Designing a minibinder against Bacteroidales nicotinamidase

This site on nicotinamidase from Bacteroidales posed a problem of mixed chemistry. Its loops presented prolines, leucines and a tryptophan, which call for nonpolar contact, among backbone groups available for hydrogen bonding and beside charged, mostly acidic side chains. A binder had to cover the nonpolar surface without leaving the polar groups short of either water or a partner. Nothing was measured: all structures and effects on binding came from a computational model.

Target sequence: MENKRLLLIIDPQIDFISGTLPVPNAGEAMAELARYVANQGSNYATIVATTDWHPYHHMSFASENGPWPVHCVQNSIGAALPDDLIAACSNSGCPFVVLRKGNSADREEYSIMQNAASAALLDEIIGKEGITEIHVCGLAGNICVLNTLRDMVGKYGKAMLRVLADYAPSLDDGTELAQYLSENGIMTLRSRM

Starting binder, 63 residues: DKEALIERAKRVLGDDIEVNFLPRYDGKLRVILYRRDENGNPATTLYTRESFEAFLREEEARQ

This is the structural model for those sequences.
Amino acid sequence: MENKRLLLIIDPQIDFISGTLPVPNAGEAMAELARYVANQGSNYATIVATTDWHPYHHMSFASENGPWPVHCVQNSIGAALPDDLIAACSNSGCPFVVLRKGNSADREEYSIMQNAASAALLDEIIGKEGITEIHVCGLAGNICVLNTLRDMVGKYGKAMLRVLADYAPSLDDGTELAQYLSENGIMTLRSRM
Amino acid sequence: DKEALIERAKRVLGDDIEVNFLPRYDGKLRVILYRRDENGNPATTLYTRESFEAFLREEEARQ
């Protein structure tokens, strides 16, 4: 079997870049990711983006006694993906699929694998396309990216996973994600063209 | 204890901040700091309890 790659871009949404819950360096990182996809996207069998897709009164919001500001509200500008990333993914020559999480008001889903419907769709894509390698990036490196990695190691094993660390900026200084990758032997790729 | 840390953070960084707490998979709380950066833009940073206290000590030393 030929080595088949899936690009998994976690929550590359406006609210995490320049909106209500900006991740440090996310603007530059997501612009660089869009250029990476424009140049390298045809090397993937499928590109998948995940998105927070919260009802207005989601339990994770400070207004609902949660820890975060209001973000990624369903149908809001803050929930959208950046134009340059959409263009790069759409012009890649391979399927571009967007999955949603956090769409029930009473449940937090940092990992796409915690959303039953989206996890099933991702698993179907992986199986149907014969995916042997998953490249993970997105926002934030120490929150949704890290939580997704933990769940995917449990389901698919670490050997299948690669992290594009240049495109996974964190809310901390990068230590939590870096330590997790090192302790679990998860390969980090430098995203040079 | 949380209230005392929030009060200290506001004393050091000013009242135009928000401090929240995030439980993590390891059973420990993280500190979420929301403030405006030098350019007036929103900024969000996550700390351990220990690194947040170290950050506040460093900021206190600059004053």

The starting binder met the target mainly through three strands. Its N20, L22, I32 and Y34 gathered around the target loop P67, W68 and P69, while its P42, T44 and L46 covered target P22, L21 and L171. Binder R24 and R30 formed salt bridges with target E176, and binder Y25 reached target L146 and R150. Each trial edited the best design so far, called the parent sequence, and was compared with it. All edits were to the binder.

Trial 1. L22W, Y25F and P42I changed three packing residues. In the first strand, L22 had rested on target P67 and W68; in a loop, Y25 had met L146 and R150; and in the third strand, P42 had touched P22. The combination was predicted to weaken binding greatly. The variant could not be placed reliably on the target, so no new contacts could be assigned. The bulky tryptophan may have crowded the target loop, but its effect could not be separated from the other two.

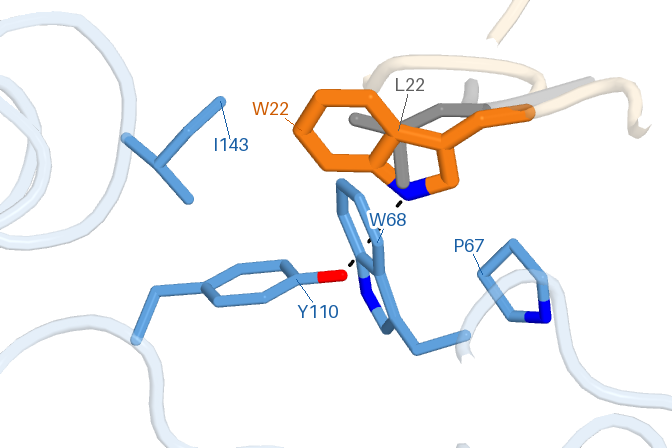
The L22W edit beside target P67, W68, Y110 and I143, with the old side chain in gray, the new one in orange and target residues in blue. Dashes in these pictures mark polar contacts in a single prediction; some don't hold up in repeat predictions, and the text doesn't count them.

Trial 2. N20K, F21L and I32R were made together. N20 had lain against target P67 and hydrogen bonded to its backbone, F21 had only grazed P67, and I32, in the second strand, had covered P67 and W68. Predicted binding was far weaker, and no dependable bound arrangement emerged. Two long, charged side chains plausibly suited this proline and tryptophan surface poorly, although any of the three edits could have contributed.

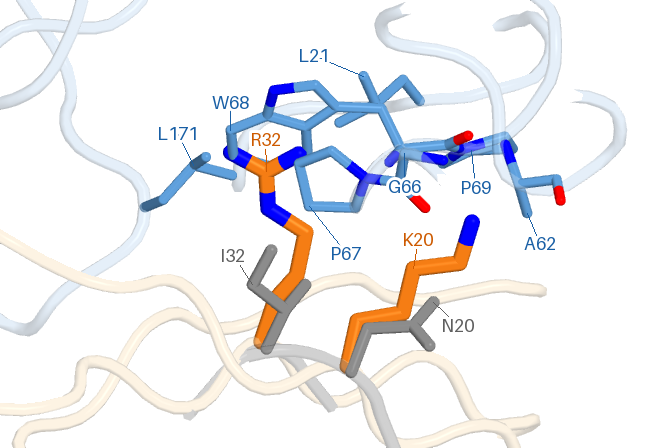
I32R and N20K, with the variant overlaid on the earlier design's pose, near target L21, A62, G66, P67, W68, P69 and L171.

Trial 3. S51K and R62K altered two residues of the second helix, neither of which had made a consistent contact with the target. The pair was predicted to strengthen binding, and both edits entered the parent sequence. K51 formed a salt bridge with target D173, while K62 still had no regular partner. The contacts suggested that lysine reached a carboxylate too distant for serine, though neither edit was tested alone.

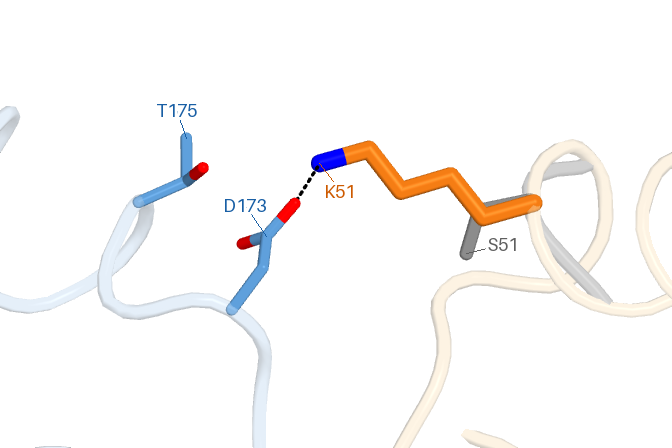
S51K with target D173 and T175.

Trial 4. L22M replaced the branched leucine lying on target P67 and W68 with a longer, more flexible side chain. The model predicted weaker binding, and leucine was retained. M22 kept W68 but traded P67 for Y110 and I143. Binder L46 also gained contact with W68 and I143, while binder R24 lost its hydrogen bond to the backbone of target N142. The added nonpolar contact apparently did not make up for what the rearrangement cost.

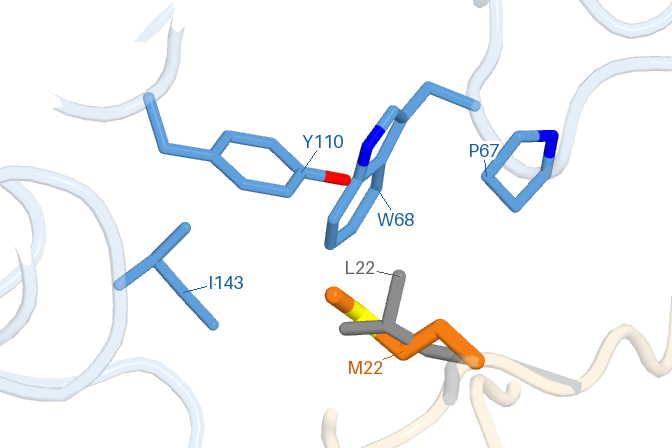
L22M among target P67, W68, Y110 and I143.

Trial 5. N20F and P42L put larger nonpolar residues in the first and third strands. N20 had hydrogen bonded to and rested on target P67, and P42 in this parent sequence had touched target T20 and P22. A severe weakening of binding was predicted, with no trustworthy placement of the binder. Phenylalanine cannot reproduce asparagine's side-chain hydrogen bonding, and leucine lacks proline's restraint on the backbone, so either loss might have mattered.

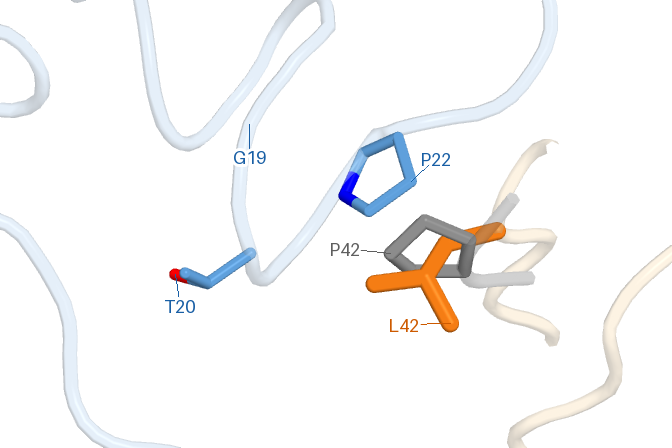
P42L next to target G19, T20 and P22.

Trial 6. R24K, P42K and L46V were combined. R24 had bridged to target E176 and hydrogen bonded to the N142 backbone, P42 had met T20 and P22, and L46 had held L171 through packing and a hydrogen bond between backbones. Together they were predicted to weaken binding sharply. K24 had no lasting contact, K42 kept only P22, and V46 preserved both L171 interactions while adding W68. Binder Y25 left target L146, and binder Y34 moved its hydrogen bond from the T20 backbone to that of P67. The lost polar contacts at position 24 offered one explanation, but could not be traced to a particular edit.

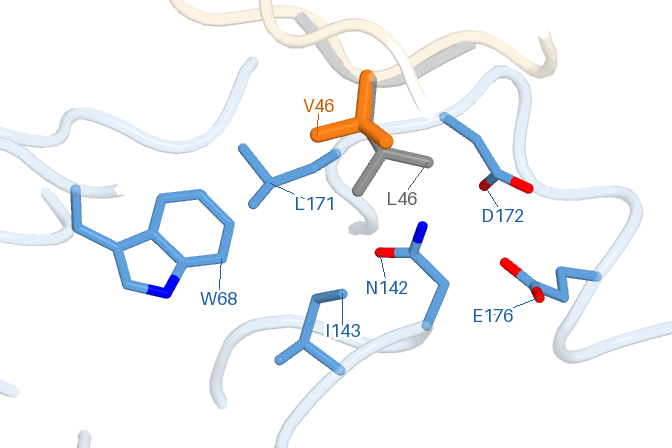
L46V with target W68, N142, I143, L171, D172 and E176.

Trial 7. R24L removed the charge from the residue that had engaged target E176 and the N142 backbone. Binding was predicted to weaken, so the edit was dropped. L24 settled against target I143 without either polar interaction, and binder Y34 lost its hydrogen bond to target T20. Nonpolar packing seemed a poor substitute here for a positively charged hydrogen bond donor.

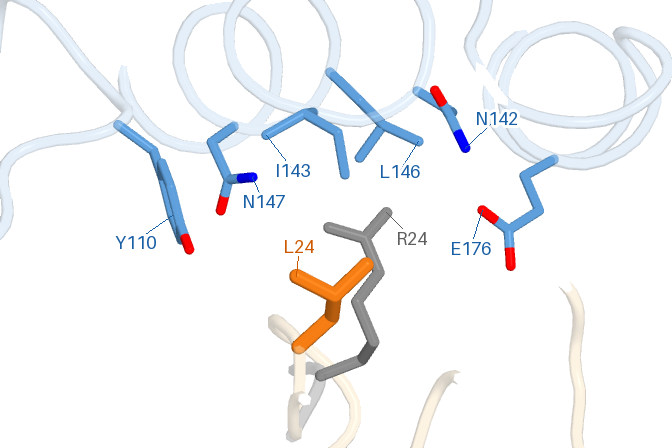
R24L near target Y110, N142, I143, L146, N147 and E176.

Trial 8. Y25W enlarged the ring that had rested on target L146 and R150, and L46N made the side chain against target L171 polar. Modelled binding weakened greatly, and the binder's position was too uncertain to read contacts from. An amide would probably be costly to bury against leucine, and the larger ring might not have fitted, but the trial did not distinguish these possibilities.

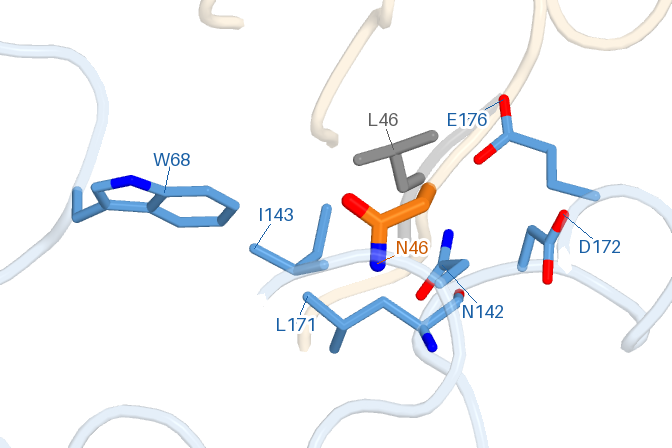
L46N, with the variant overlaid on the earlier design's pose, beside target W68, N142, I143, L171, D172 and E176.

Trial 9. Y34H changed a second-strand tyrosine that had lain on target P69 and hydrogen bonded to the T20 backbone. This single edit was predicted to strengthen binding and was carried forward. H34 stayed on P69 but gave up the hydrogen bond. The smaller ring may have sat more comfortably against the proline, although no new contact accounted for the gain.

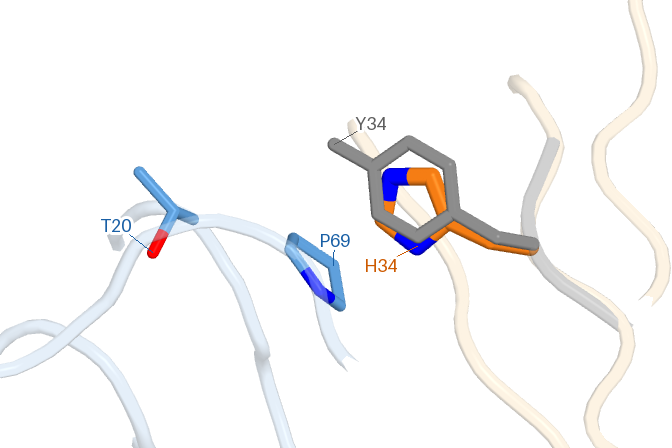
Y34H with target T20 and P69.

Trial 10. R24K, Y25R and L46V were applied to the parent sequence containing H34. R24 had engaged target N142 and E176, Y25 had lain on L146 and R150, and L46 had held L171. Stronger binding was predicted, and all three edits joined the parent sequence. K24 kept both of arginine's interactions, and V46 retained the L171 packing and backbone bond while adding W68. R25 lay along target N147, hydrogen bonded to it and formed a salt bridge with D151. That new polar pairing was a plausible source of the gain, but was not isolated. R24K and L46V had also appeared in trial 6, so their company evidently mattered: here they came with R25, H34 and an intact P42.

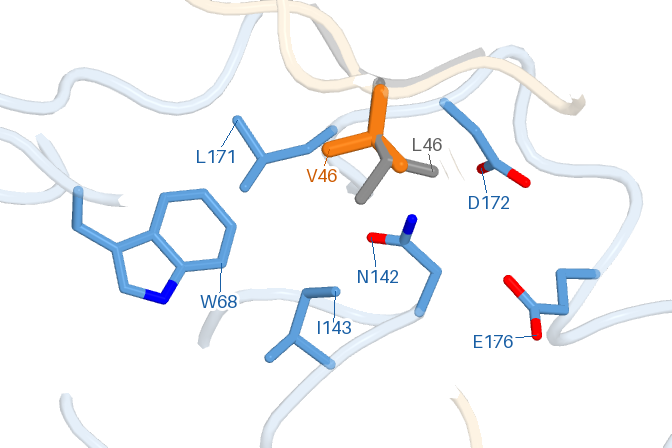
L46V amid target W68, N142, I143, L171, D172 and E176.

Trial 11. I32V trimmed one carbon from the side chain covering target P67 and W68. Predicted binding was essentially unchanged, and the parent sequence kept isoleucine. V32 touched only W68, but binder L22 picked up P67 and binder T44 picked up W68. These neighbors may have compensated for the small loss of volume.

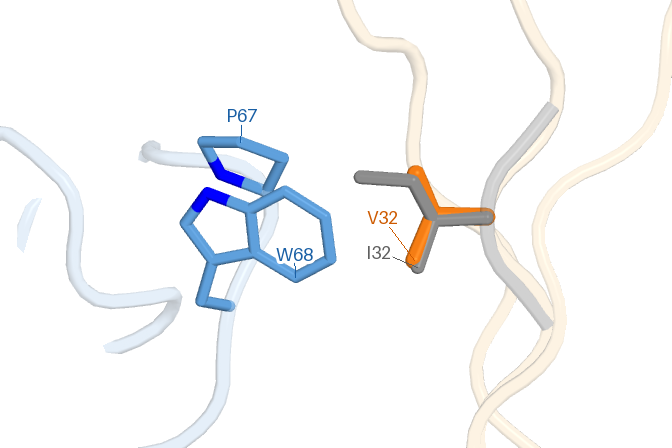
I32V against target P67 and W68.

Trial 12. F21L, previously part of trial 2, was made alone at a first-strand residue that had merely brushed target P67. It was predicted to weaken binding by a large margin. Binder L21 was equally peripheral, but binder K24 lost both N142 and E176. Binder R25 shifted its packing from target N147 to R150, and binder R30 gained the N142 backbone and I143. The local contacts did not explain the result; phenylalanine may have supported the binder's own structure and so positioned the strand carrying K24.

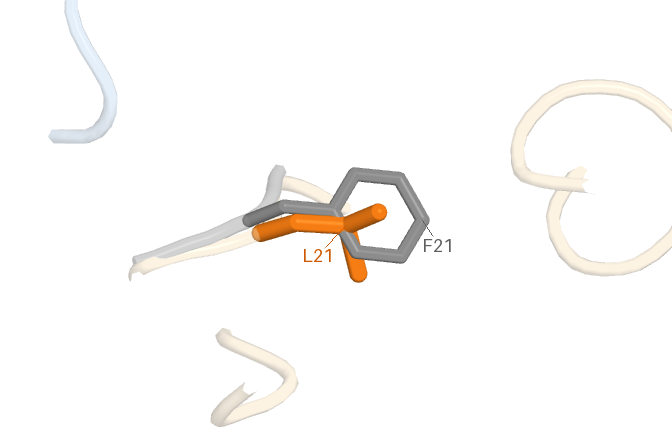
The F21L edit, with no target residue near enough to be drawn.

Trial 13. K24R and H34Y restored two starting residues, alongside I32A. K24 had engaged target N142 and E176, H34 had rested on P69, and I32 had covered P67 and W68. The prediction was for much weaker binding. R24 found no stable partner and A32 scarcely reached W68, although Y34 spread across P67, W68 and P69 and hydrogen bonded to the P67 backbone. Binder L22 exchanged target Y110 for P67. Because R24 and Y34 had served in earlier parent sequences, the lost bulk at position 32 was the likeliest cause, though an unproven one.

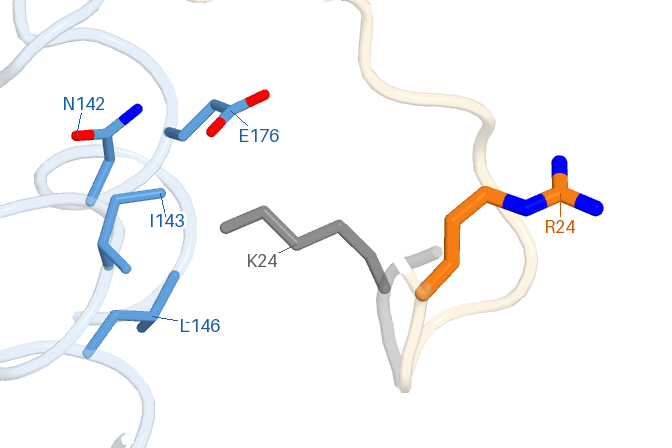
K24R near target N142, I143, L146 and E176.

Trial 14. K51M put an uncharged chain of similar size in place of the lysine that had bridged to target D173 and, in this parent sequence, hydrogen bonded to T175. Computed binding weakened sharply. M51 made only glancing contact with D173, binder K24 lost N142 and E176, and binder L22 moved from Y110 to P67. Target R150 gained a salt bridge with binder D26 but also lay close to the like charge of binder R25. The lysine's charged tip therefore seemed to help align the wider interface.

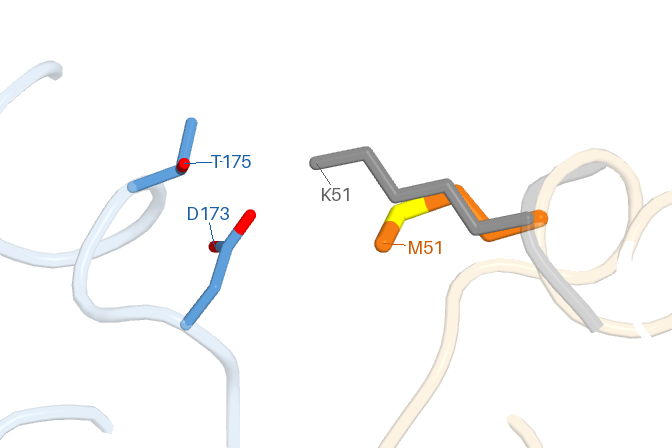
K51M beside target D173 and T175.

Trial 15. I32G removed the entire side chain that had covered target P67 and W68. This was predicted to weaken binding greatly. G32 made no persistent contact, and the binder sat differently on the target. Given that valine had been tolerated, the position appeared to need a minimum of nonpolar bulk, and glycine's flexibility may also have loosened the strand.

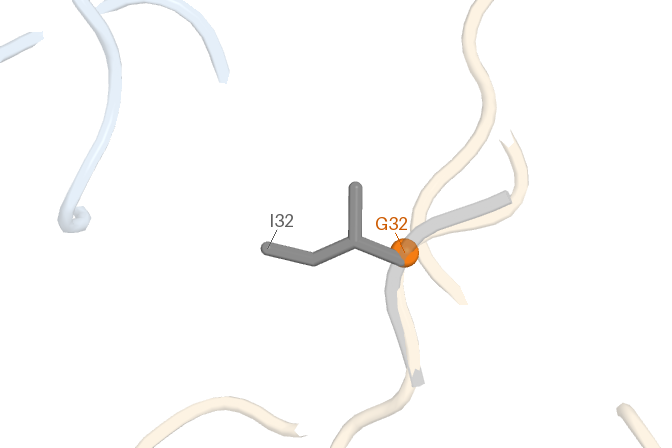
I32G, with the old binder overlaid on the new pose and no target residue near enough to be drawn.

Trial 16. K51R kept the positive charge at the position that had engaged target D173 and T175. Far weaker binding was predicted. R51 preserved the D173 salt bridge but lay against T175 without the hydrogen bond. As with methionine, binder K24 lost both partners, binder L22 left target Y110, and binder R25 approached the positive target R150. Charge alone was apparently insufficient, and lysine's compact amine may have set a spacing that the broader guanidinium could not.

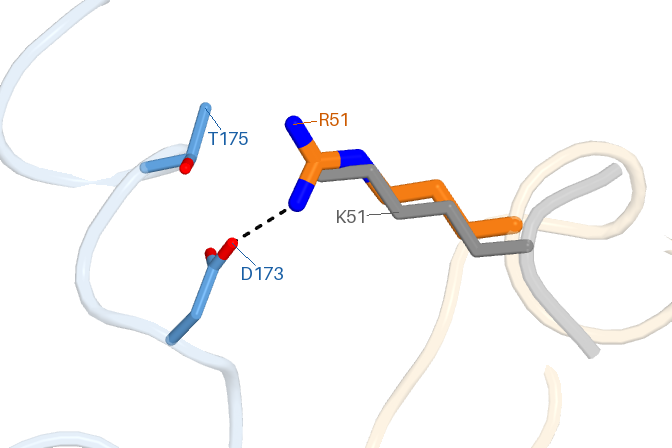
K51R with target D173 and T175.

Trial 17. E18K reversed a first-strand charge that had only skimmed target A62, and T44M lengthened a third-strand residue that had rested on target L21 and L171. The pair was predicted to weaken binding severely and was not kept. The binder adopted a different placement, in which K18 had no regular contact and M44 lay against target E108 and Y110, with a hydrogen bond between its backbone and that of E108. Methionine may have been too long for threonine's place by the two leucines, though the charge reversal could also have contributed.

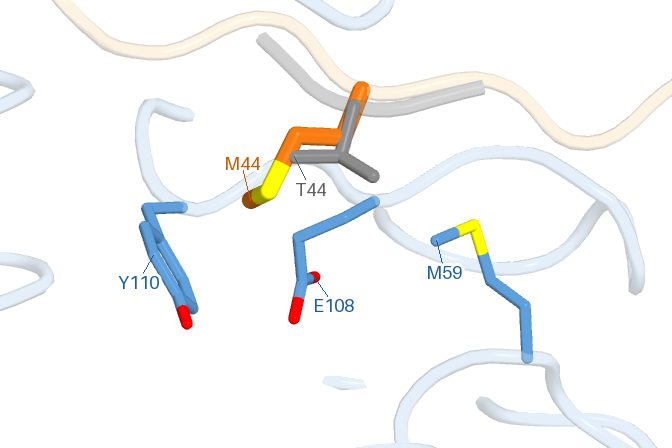
T44M, with the old binder overlaid on the new pose, near target M59, E108 and Y110.

The best design overall came from trial 10. It carried R24K, Y25R, Y34H, L46V, S51K and R62K, had a confidently modelled interface, and was predicted to bind far more strongly than the starting binder.

Final sequence: DKEALIERAKRVLGDDIEVNFLPKRDGKLRVILHRRDENGNPATTVYTREKFEAFLREEEAKQ

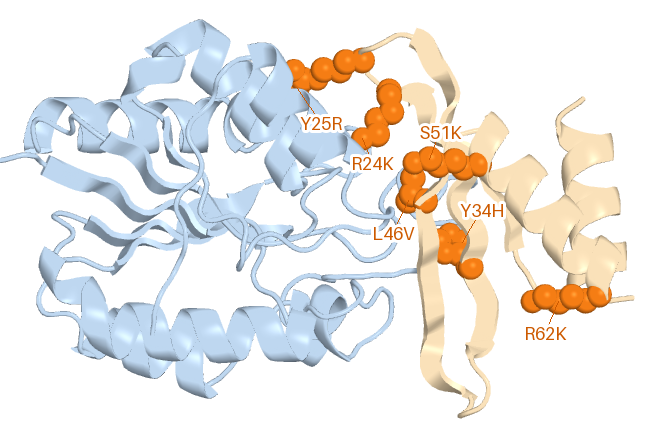
The whole final complex, with the target in pale blue, the binder in pale orange and side chains that differ from the start as orange spheres.

The predictions favored a binder with moderately sized side chains over the target's nonpolar loops. That meant isoleucine or valine at binder position 32 against W68, leucine at 22 against W68 and Y110, and histidine in preference to tyrosine at 34 against P69. Valine or leucine at 46 covered target L171 and paired with its backbone. Binder N20 on P67, P42 on T20 and P22, and T44 on L21 and L171 completed this surface, although these three were only ever changed alongside other edits.

Around that surface, the predictions favored positive side chains matched to the target's acids: lysine specifically at binder position 51 for D173 and T175, lysine or arginine at 24 for E176 and the N142 backbone, and, as part of a combined edit, arginine at 25 for N147 and D151. Binder R30 also paired with E176 but was never varied. The predictions argued against removing the charge at 24 or 51, putting arginine at 51 or methionine at 22, shrinking position 32 below valine, and exchanging F21 for leucine, even though that phenylalanine hardly met the target.